# Designing a nanobody against a nucleotidyltransferase domain

How can a binder grip a surface that is both greasy and charged? The site considered here, on a nucleotidyltransferase domain-containing protein from Bacillota, mixes nonpolar side chains with arginines across helix, loop and strand. Covering the nonpolar groups releases water, but burying a charge without a partner is costly.

Target sequence: MEQAIWEELAEGMANILGDKLEAVILYGSYARGTQDAESDIDIALILRGKPDRNTADHLQDFLTDMDIKHGKLFSVVDIDADRFVRLQNVLPFYRNIQTEGVVLWKTA

Starting nanobody (VHH): EVKLVESGGGLVQPGGSLRLSCAASGSISSLEGTGWYRQTPGKQRDLVADILRDGILNYGDSVKGRFTISRDNTKNTVYLQMNSLKPEDTAVYYCYGVDEDPVKYWGQGTQVTVSS

A model of the two together, with the target as the first chain:
Amino acid sequence: MEQAIWEELAEGMANILGDKLEAVILYGSYARGTQDAESDIDIALILRGKPDRNTADHLQDFLTDMDIKHGKLFSVVDIDADRFVRLQNVLPFYRNIQTEGVVLWKTA
Amino acid sequence: EVKLVESGGGLVQPGGSLRLSCAASGSISSLEGTGWYRQTPGKQRDLVADILRDGILNYGDSVKGRFTISRDNTKNTVYLQMNSLKPEDTAVYYCYGVDEDPVKYWGQGTQVTVSS
Repeated sequence: MEQAIWEELAEGMANILGDKLEAVILYGSYARGTQDAESDIDIALILRGKPDRNTADHLQDFLTDMDIKHGKLFSVVDIDADRFVRLQNVLPFYRNIQTEGVVLWKTA
Repeated sequence: EVKLVESGGGLVQPGGSLRLSCAASGSISSLEGTGWYRQTPGKQRDLVADILRDGILNYGDSVKGRFTISRDNTKNTVYLQMNSLKPEDTAVYYCYGVDEDPVKYWGQGTQVTVSS
């Protein structure tokens, strides 16, 4: 049920972002299992570099389509892969993603 | 050494608003992250909000939609606008910062009390 949504999300993001995508991580209330009907779906994208404008626009269109299709708001943040590794034990936001996050997709 | 000084705490009625300020002694734009935690007696500190160097904002679940964090790099100050305050928002609010090394810095804390 929700697993199909996660697979659809991760597959679409991987297709759009290509080599720049290191991981897709679900965090927040959905990762903890404490979500309610008004909860956003919180997603962290771990990226190797910034996507170009065309790729960023494509991703935004995809997320808008996902929002409409599933009646949910996907709240997505981009995180630089090197900064995530370096700061994950000191920045509260990164630490929370590391400790409670559910990896939906990860590059080999 | 970065020094962080909070101000703006106080007593407010439920439904009211407060604006917290955190002034930094160094350039706040060079910090990897800065923001606010809060702590009630006998509880762990909870993340309230932070803002990262690249502009990413993060809020605790209990404050989303009611609190807004912002940063003014020219004034080396981080703000927390707190609206629709509830008694459960009563806590000591701490400003924090993380530099590039990384080293974490804490302010002294400012008391916010929401009571009728």

All structures and binding effects described here are predictions from a model, and none is an experimental finding. Numbering runs sequentially along each chain and follows no antibody scheme. Each design is built on the incumbent, the best so far, and compared with it. Replacements are always in the nanobody.

## 1. Position 102

We begin with tyrosine in place of Pro102, in CDR3. The starting design has no reliable placement on the target, so proline has no contacts to assign. The design ranks lower, and the start remains the incumbent. Tyrosine yields no reliable placement either, leaving the cause unclear.

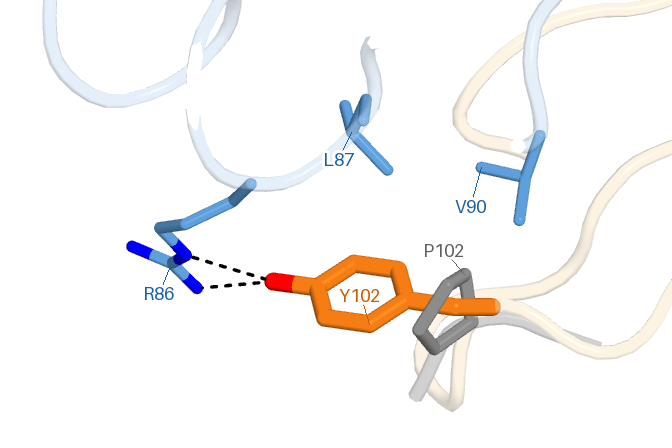
Tyrosine in place of Pro102 near target Arg86, Leu87 and Val90, with the old side chain gray, the new one orange and target residues blue. Only one of the repeated predictions is pictured each time, with dashes for its possible hydrogen bonds; a bond that most other predictions lack is treated as absent in the text.

## 2. Position 52

Next comes isoleucine in place of Leu52, a CDR2 residue whose contacts are likewise unknown. The replacement is predicted to be harmless but brings no gain, and leucine stays. With this similar side chain, the nanobody still finds no definite position.

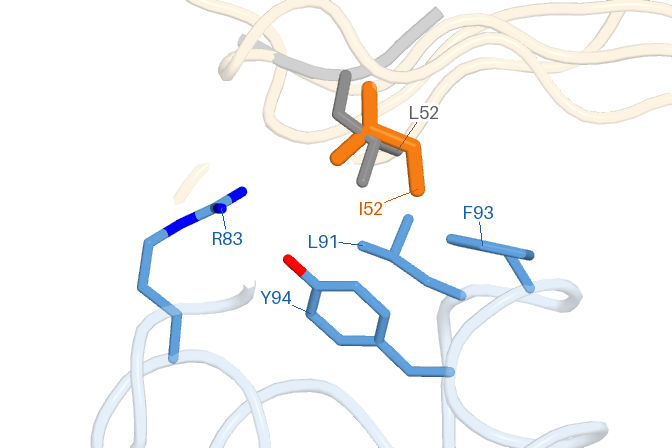
Isoleucine in place of Leu52, with target Arg83, Leu91, Phe93 and Tyr94.

## 3. Position 33

This design has methionine in place of Gly33, in CDR1, where no contacts are yet established. It ranks higher and becomes the incumbent. A credible complex now emerges, with Met33 lying against the target's Leu91 and Pro92. The flexible side chain probably supplies nonpolar contact that glycine cannot.

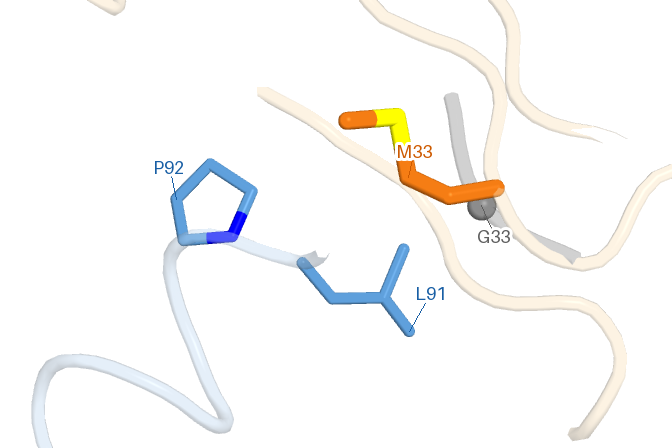
Methionine in place of Gly33, with target Leu91 and Pro92.

## 4. Position 102

Consider arginine in place of Pro102, whose ring now rests on target Leu87 and Val90. The modelled interface deteriorates sharply, and proline stays. The complex loses its defined arrangement, plausibly because a long, charged side chain suits this nonpolar spot poorly.

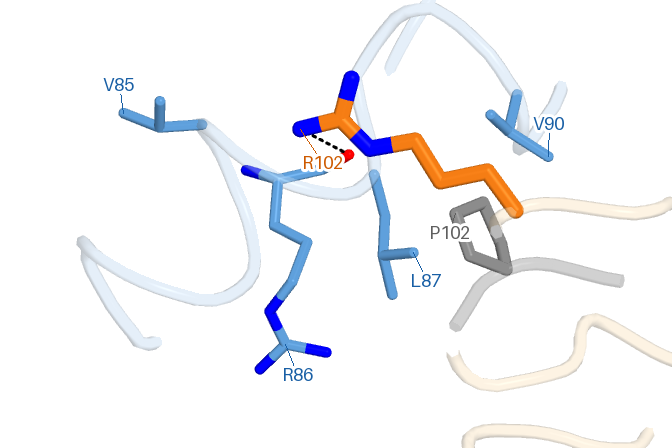
Arginine in place of Pro102, with target Val85, Arg86, Leu87 and Val90.

## 5. Positions 54, 100 and 104

Three replacements come together: glycine in place of Asp54, leucine in place of Glu100 and arginine in place of Lys104. Asp54 grazes target Asp78, Arg83 and Tyr94, the Glu100 backbone hydrogen-bonds to Arg86, and Lys104 brushes Val90.

The modelled interaction gets stronger, and all three are carried forward. Leu100 lies against target Arg83, Arg86 and Leu87, Arg104 settles on Val90, and Gly54 has no lasting contact. The nanobody's Glu32 loses a salt bridge to target Arg86. Added packing may outweigh that loss, but no single replacement can take the credit.

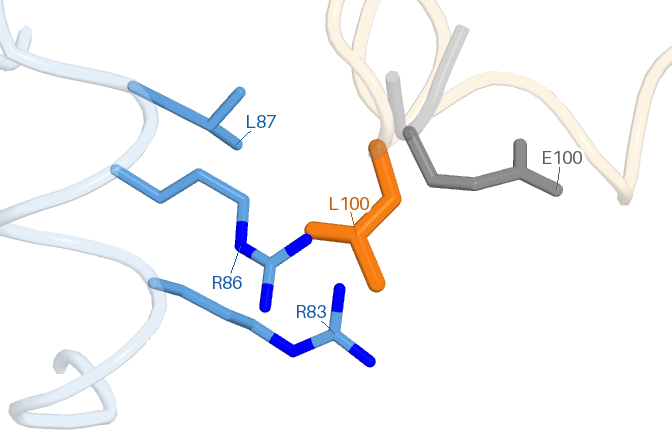
Leucine in place of Glu100, with target Arg83, Arg86 and Leu87.

## 6. Positions 32, 96 and 99

Here we have glutamine in place of Glu32, methionine in place of Tyr96 and asparagine in place of Asp99. Glu32 forms a salt bridge with target Arg83 and leans on Leu87, while Tyr96 and Asp99 only skim Val90 and Leu87, respectively.

The combination is predicted to be very harmful and is discarded. No dependable complex remains. Removing two negative charges near an arginine-rich helix is a plausible cause, though the three effects cannot be separated.

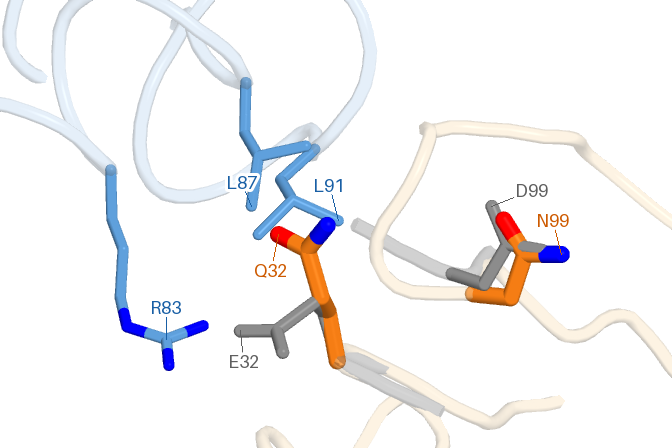
Glutamine in place of Glu32 and asparagine in place of Asp99, overlaid on the earlier pose, with target Arg83, Leu87 and Leu91.

## 7. Positions 58, 96 and 101

This design carries leucine in place of Asn58, phenylalanine in place of Tyr96 and tyrosine in place of Asp101. Asn58 sits against target Phe93, while Tyr96 has slight contact with Val90, and Asp101 with Arg86.

It ranks far lower than the incumbent, and its placement becomes uncertain. Each replacement reduces polarity, so added greasiness alone seems insufficient, but we cannot tell which does the damage.

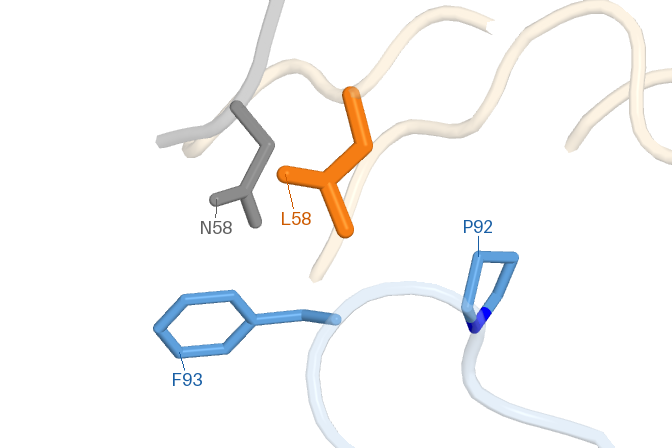
Leucine in place of Asn58, with target Pro92 and Phe93.

## 8. Position 100

Now take aspartate in place of Leu100, which lies against target Arg83, Arg86 and Leu87. The modelled interaction gets much weaker, so leucine stays. No convincing complex forms, despite the nearby positive charges. Glutamate was tolerated here earlier, so charge alone is an unlikely explanation. Aspartate may be too short and polar to cover this surface.

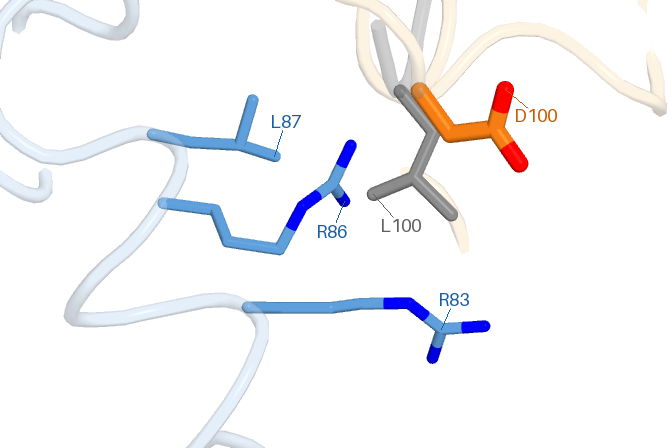
Aspartate in place of Leu100, with target Arg83, Arg86 and Leu87.

## 9. Positions 100 and 104

Aspartate in place of Leu100 is now paired with leucine in place of Arg104. The old residues contact the target's two helical arginines plus Leu87, and Val90, respectively. The modelled interface deteriorates severely, and neither is kept. The placement is again undefined. Since aspartate alone does as much, we learn little about Leu104.

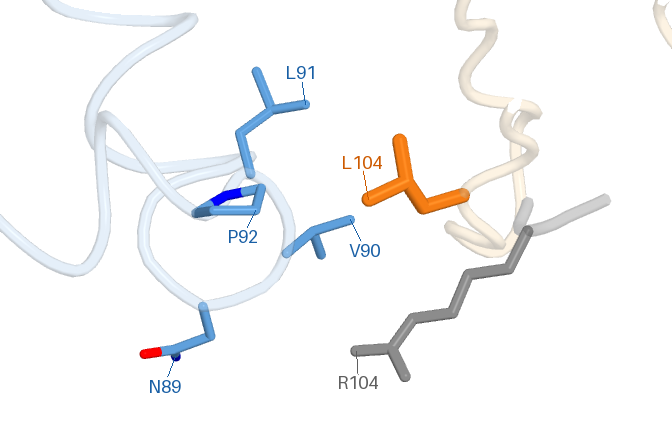
Leucine in place of Arg104, with target Asn89, Val90, Leu91 and Pro92.

## 10. Position 100

Another option is tyrosine in place of Leu100, the residue covering target Arg83, Arg86 and Leu87. This is predicted to be helpful and gives a new incumbent. Tyr100 lies against both arginines, and the backbones of nanobody residues 100 and 101 each hydrogen-bond to Arg86. An aromatic ring suits arginine's flat, charged end and may also position the loop for these bonds.

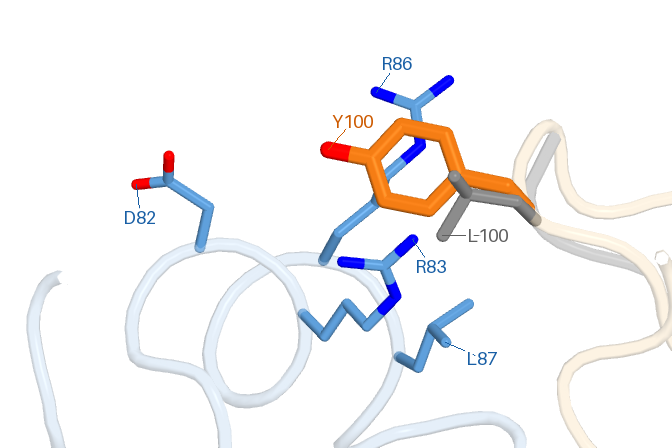
Tyrosine in place of Leu100, with target Asp82, Arg83, Arg86 and Leu87.

## 11. Position 54

We turn to serine in place of Gly54, which has no persistent contact with the target. The ranking is essentially unchanged, and glycine stays. Serine makes no lasting contact either, which fits the neutral result.

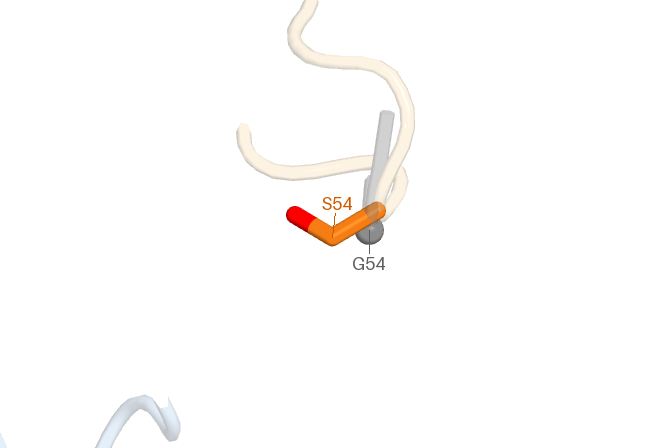
Serine in place of Gly54, with no target residue close enough to draw.

## 12. Position 50

This design has isoleucine in place of Asp50, a CDR2 residue that just reaches target Pro92. It ranks far lower and is set aside. The nanobody no longer docks convincingly, which so slight a contact does not explain. Aspartate may help support the nanobody's own structure.

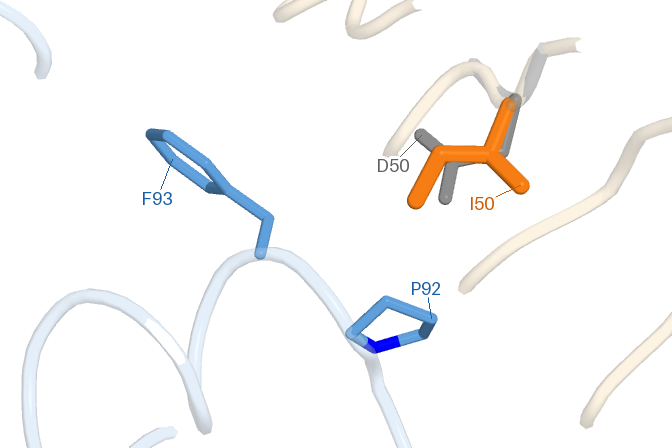
Isoleucine in place of Asp50, overlaid on the earlier pose, with target Pro92 and Phe93.

## 13. Position 102

Arginine in place of Pro102 returns on the present incumbent, where proline still rests on target Leu87 and Val90. Again the prediction is that it is very harmful, and no trustworthy complex results. Tyrosine also ranked lower here, suggesting that proline's compact shape or its restraint of the backbone matters.

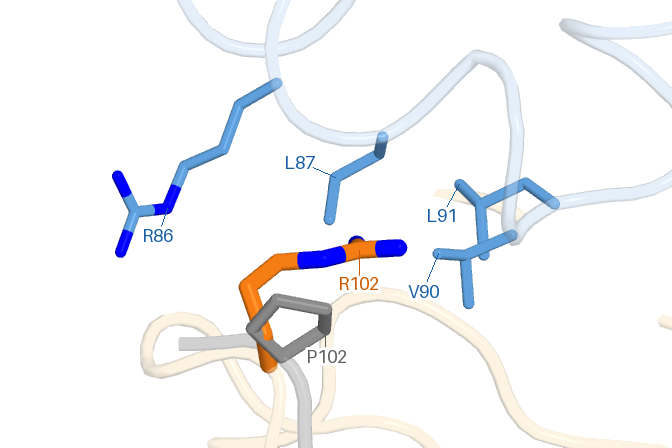
Arginine in place of Pro102, overlaid on the earlier pose, with target Arg86, Leu87, Val90 and Leu91.

## 14. Position 33

Glycine in place of Met33 removes the side chain lying on target Leu91 and Pro92. The reversal is predicted to be harmless, though without a gain the incumbent keeps methionine. Gly33 only grazes Leu91, while the nanobody's Arg53 gains contact with target Arg83. Contacts acquired since design 3 may have made methionine dispensable.

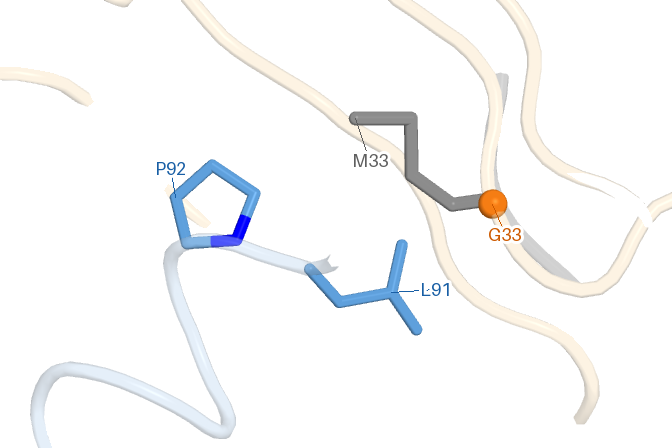
Glycine in place of Met33, with target Leu91 and Pro92.

## 15. Position 58

Next is isoleucine in place of Asn58, which sits against target Phe93. The modelled interaction gets much weaker, and asparagine stays. The complex becomes ill defined. Leucine here was also part of a much poorer design, so asparagine's shape or polarity may suit this spot better than a branched hydrocarbon.

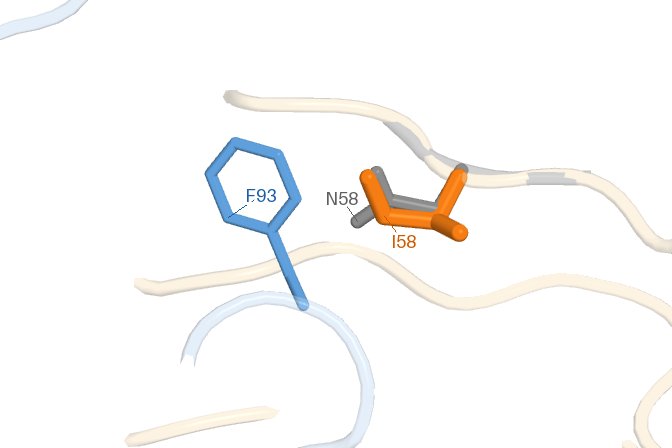
Isoleucine in place of Asn58, overlaid on the earlier pose, with target Phe93.

## 16. Positions 33 and 52

Glycine in place of Met33 now accompanies tyrosine in place of Leu52. Met33 contacts target Leu91 and Pro92, and Leu52 contacts Leu91, Phe93 and Tyr94.

The modelled interface improves, and both enter the incumbent. Tyr52 keeps leucine's partners and adds a hydrogen bond to the backbone of target Phe93. Gly33 brushes Leu91, and the nanobody's Arg104 gains a hydrogen bond to the backbone of target Val90. Because glycine alone was neutral, tyrosine probably drives the gain, although the two may cooperate.

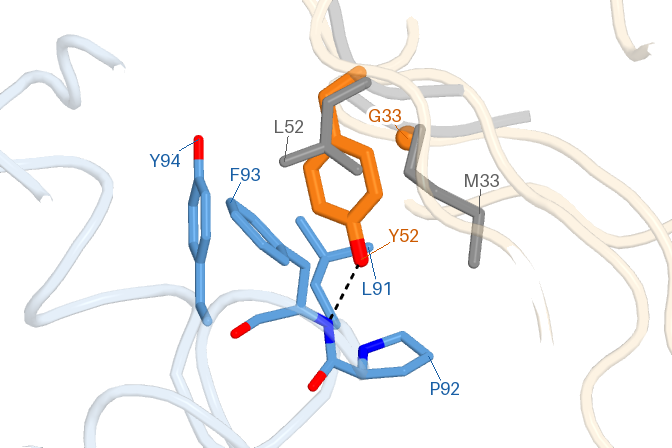
Tyrosine in place of Leu52 and glycine in place of Met33, with target Leu91, Pro92, Phe93 and Tyr94.

## 17. Position 54

We revisit serine in place of Gly54, which still has no stable contact with the target. This time the design ranks higher and becomes the incumbent. Serine also stays clear of the target, so contacts do not explain the gain. It might steady the loop that now carries Tyr52.

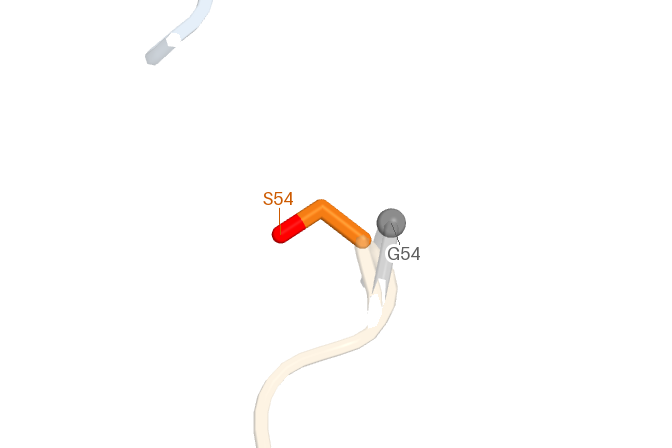
Serine in place of Gly54, with no target residue near enough to show.

## 18. Position 32

Consider alanine in place of Glu32, which lies against target Arg83 and Leu87 and forms a salt bridge with Arg83. The modelled interface deteriorates sharply, so glutamate stays. No reliable complex survives, probably because alanine gives up both the charge pairing and the packing. Design 6, which included glutamine here, is consistent with this.

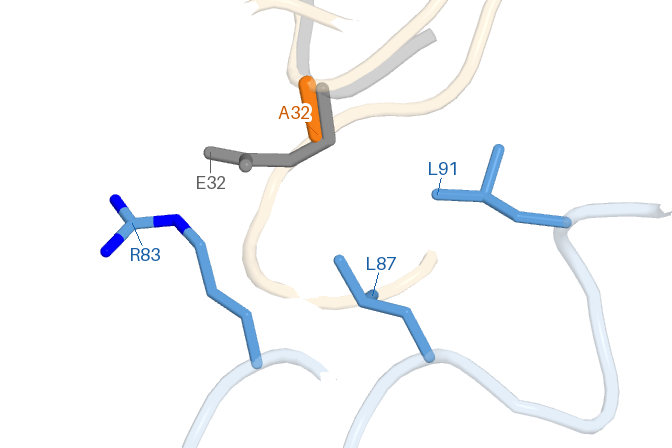
Alanine in place of Glu32, overlaid on the earlier pose, with target Arg83, Leu87 and Leu91.

## What this target wants from a binder

Design 17 is the best overall. It ranks far higher than the start and has a confidently predicted interface, differing only by Tyr52, Ser54, Tyr100 and Arg104.

Final nanobody: EVKLVESGGGLVQPGGSLRLSCAASGSISSLEGTGWYRQTPGKQRDLVADIYRSGILNYGDSVKGRFTISRDNTKNTVYLQMNSLKPEDTAVYYCYGVDYDPVRYWGQGTQVTVSS

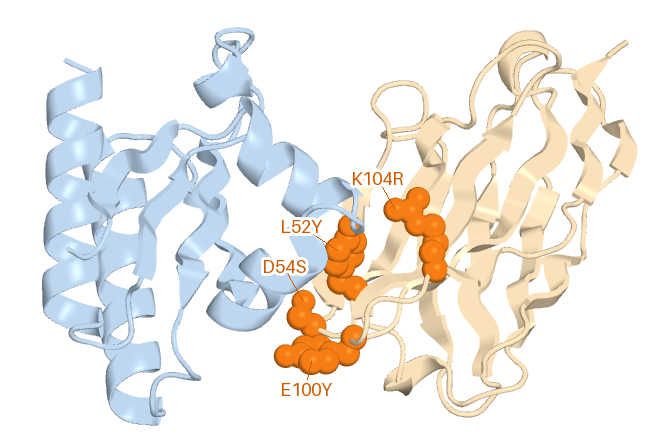
The final complex, with the target pale blue, the nanobody pale orange and side chains that differ from the start as orange spheres.

At the target's Arg83 and Arg86, the predictions favor a glutamate at nanobody position 32 for a salt bridge to Arg83, an aromatic ring at 100, and backbone hydrogen bonds from 100 and 101 to Arg86.

Across the target's nonpolar stretch, they favor proline at 102 against Leu87 and Val90, tyrosine at 52 to combine packing with a hydrogen bond, and asparagine at 58 against Phe93. The nanobody's Leu47, Ile56 and Val98 add nonpolar contact, though none was varied. Its Arg104 bonds to the target backbone but lies near the like-charged Arg95, as its Arg53 does near Arg83.

The predictions argue against removing Glu32, replacing Pro102 with a large side chain, putting aspartate at 100, or putting isoleucine at 50 or 58. Positions 33 and 54 depend on context, so a replacement there is worth retesting when the rest of the binder changes.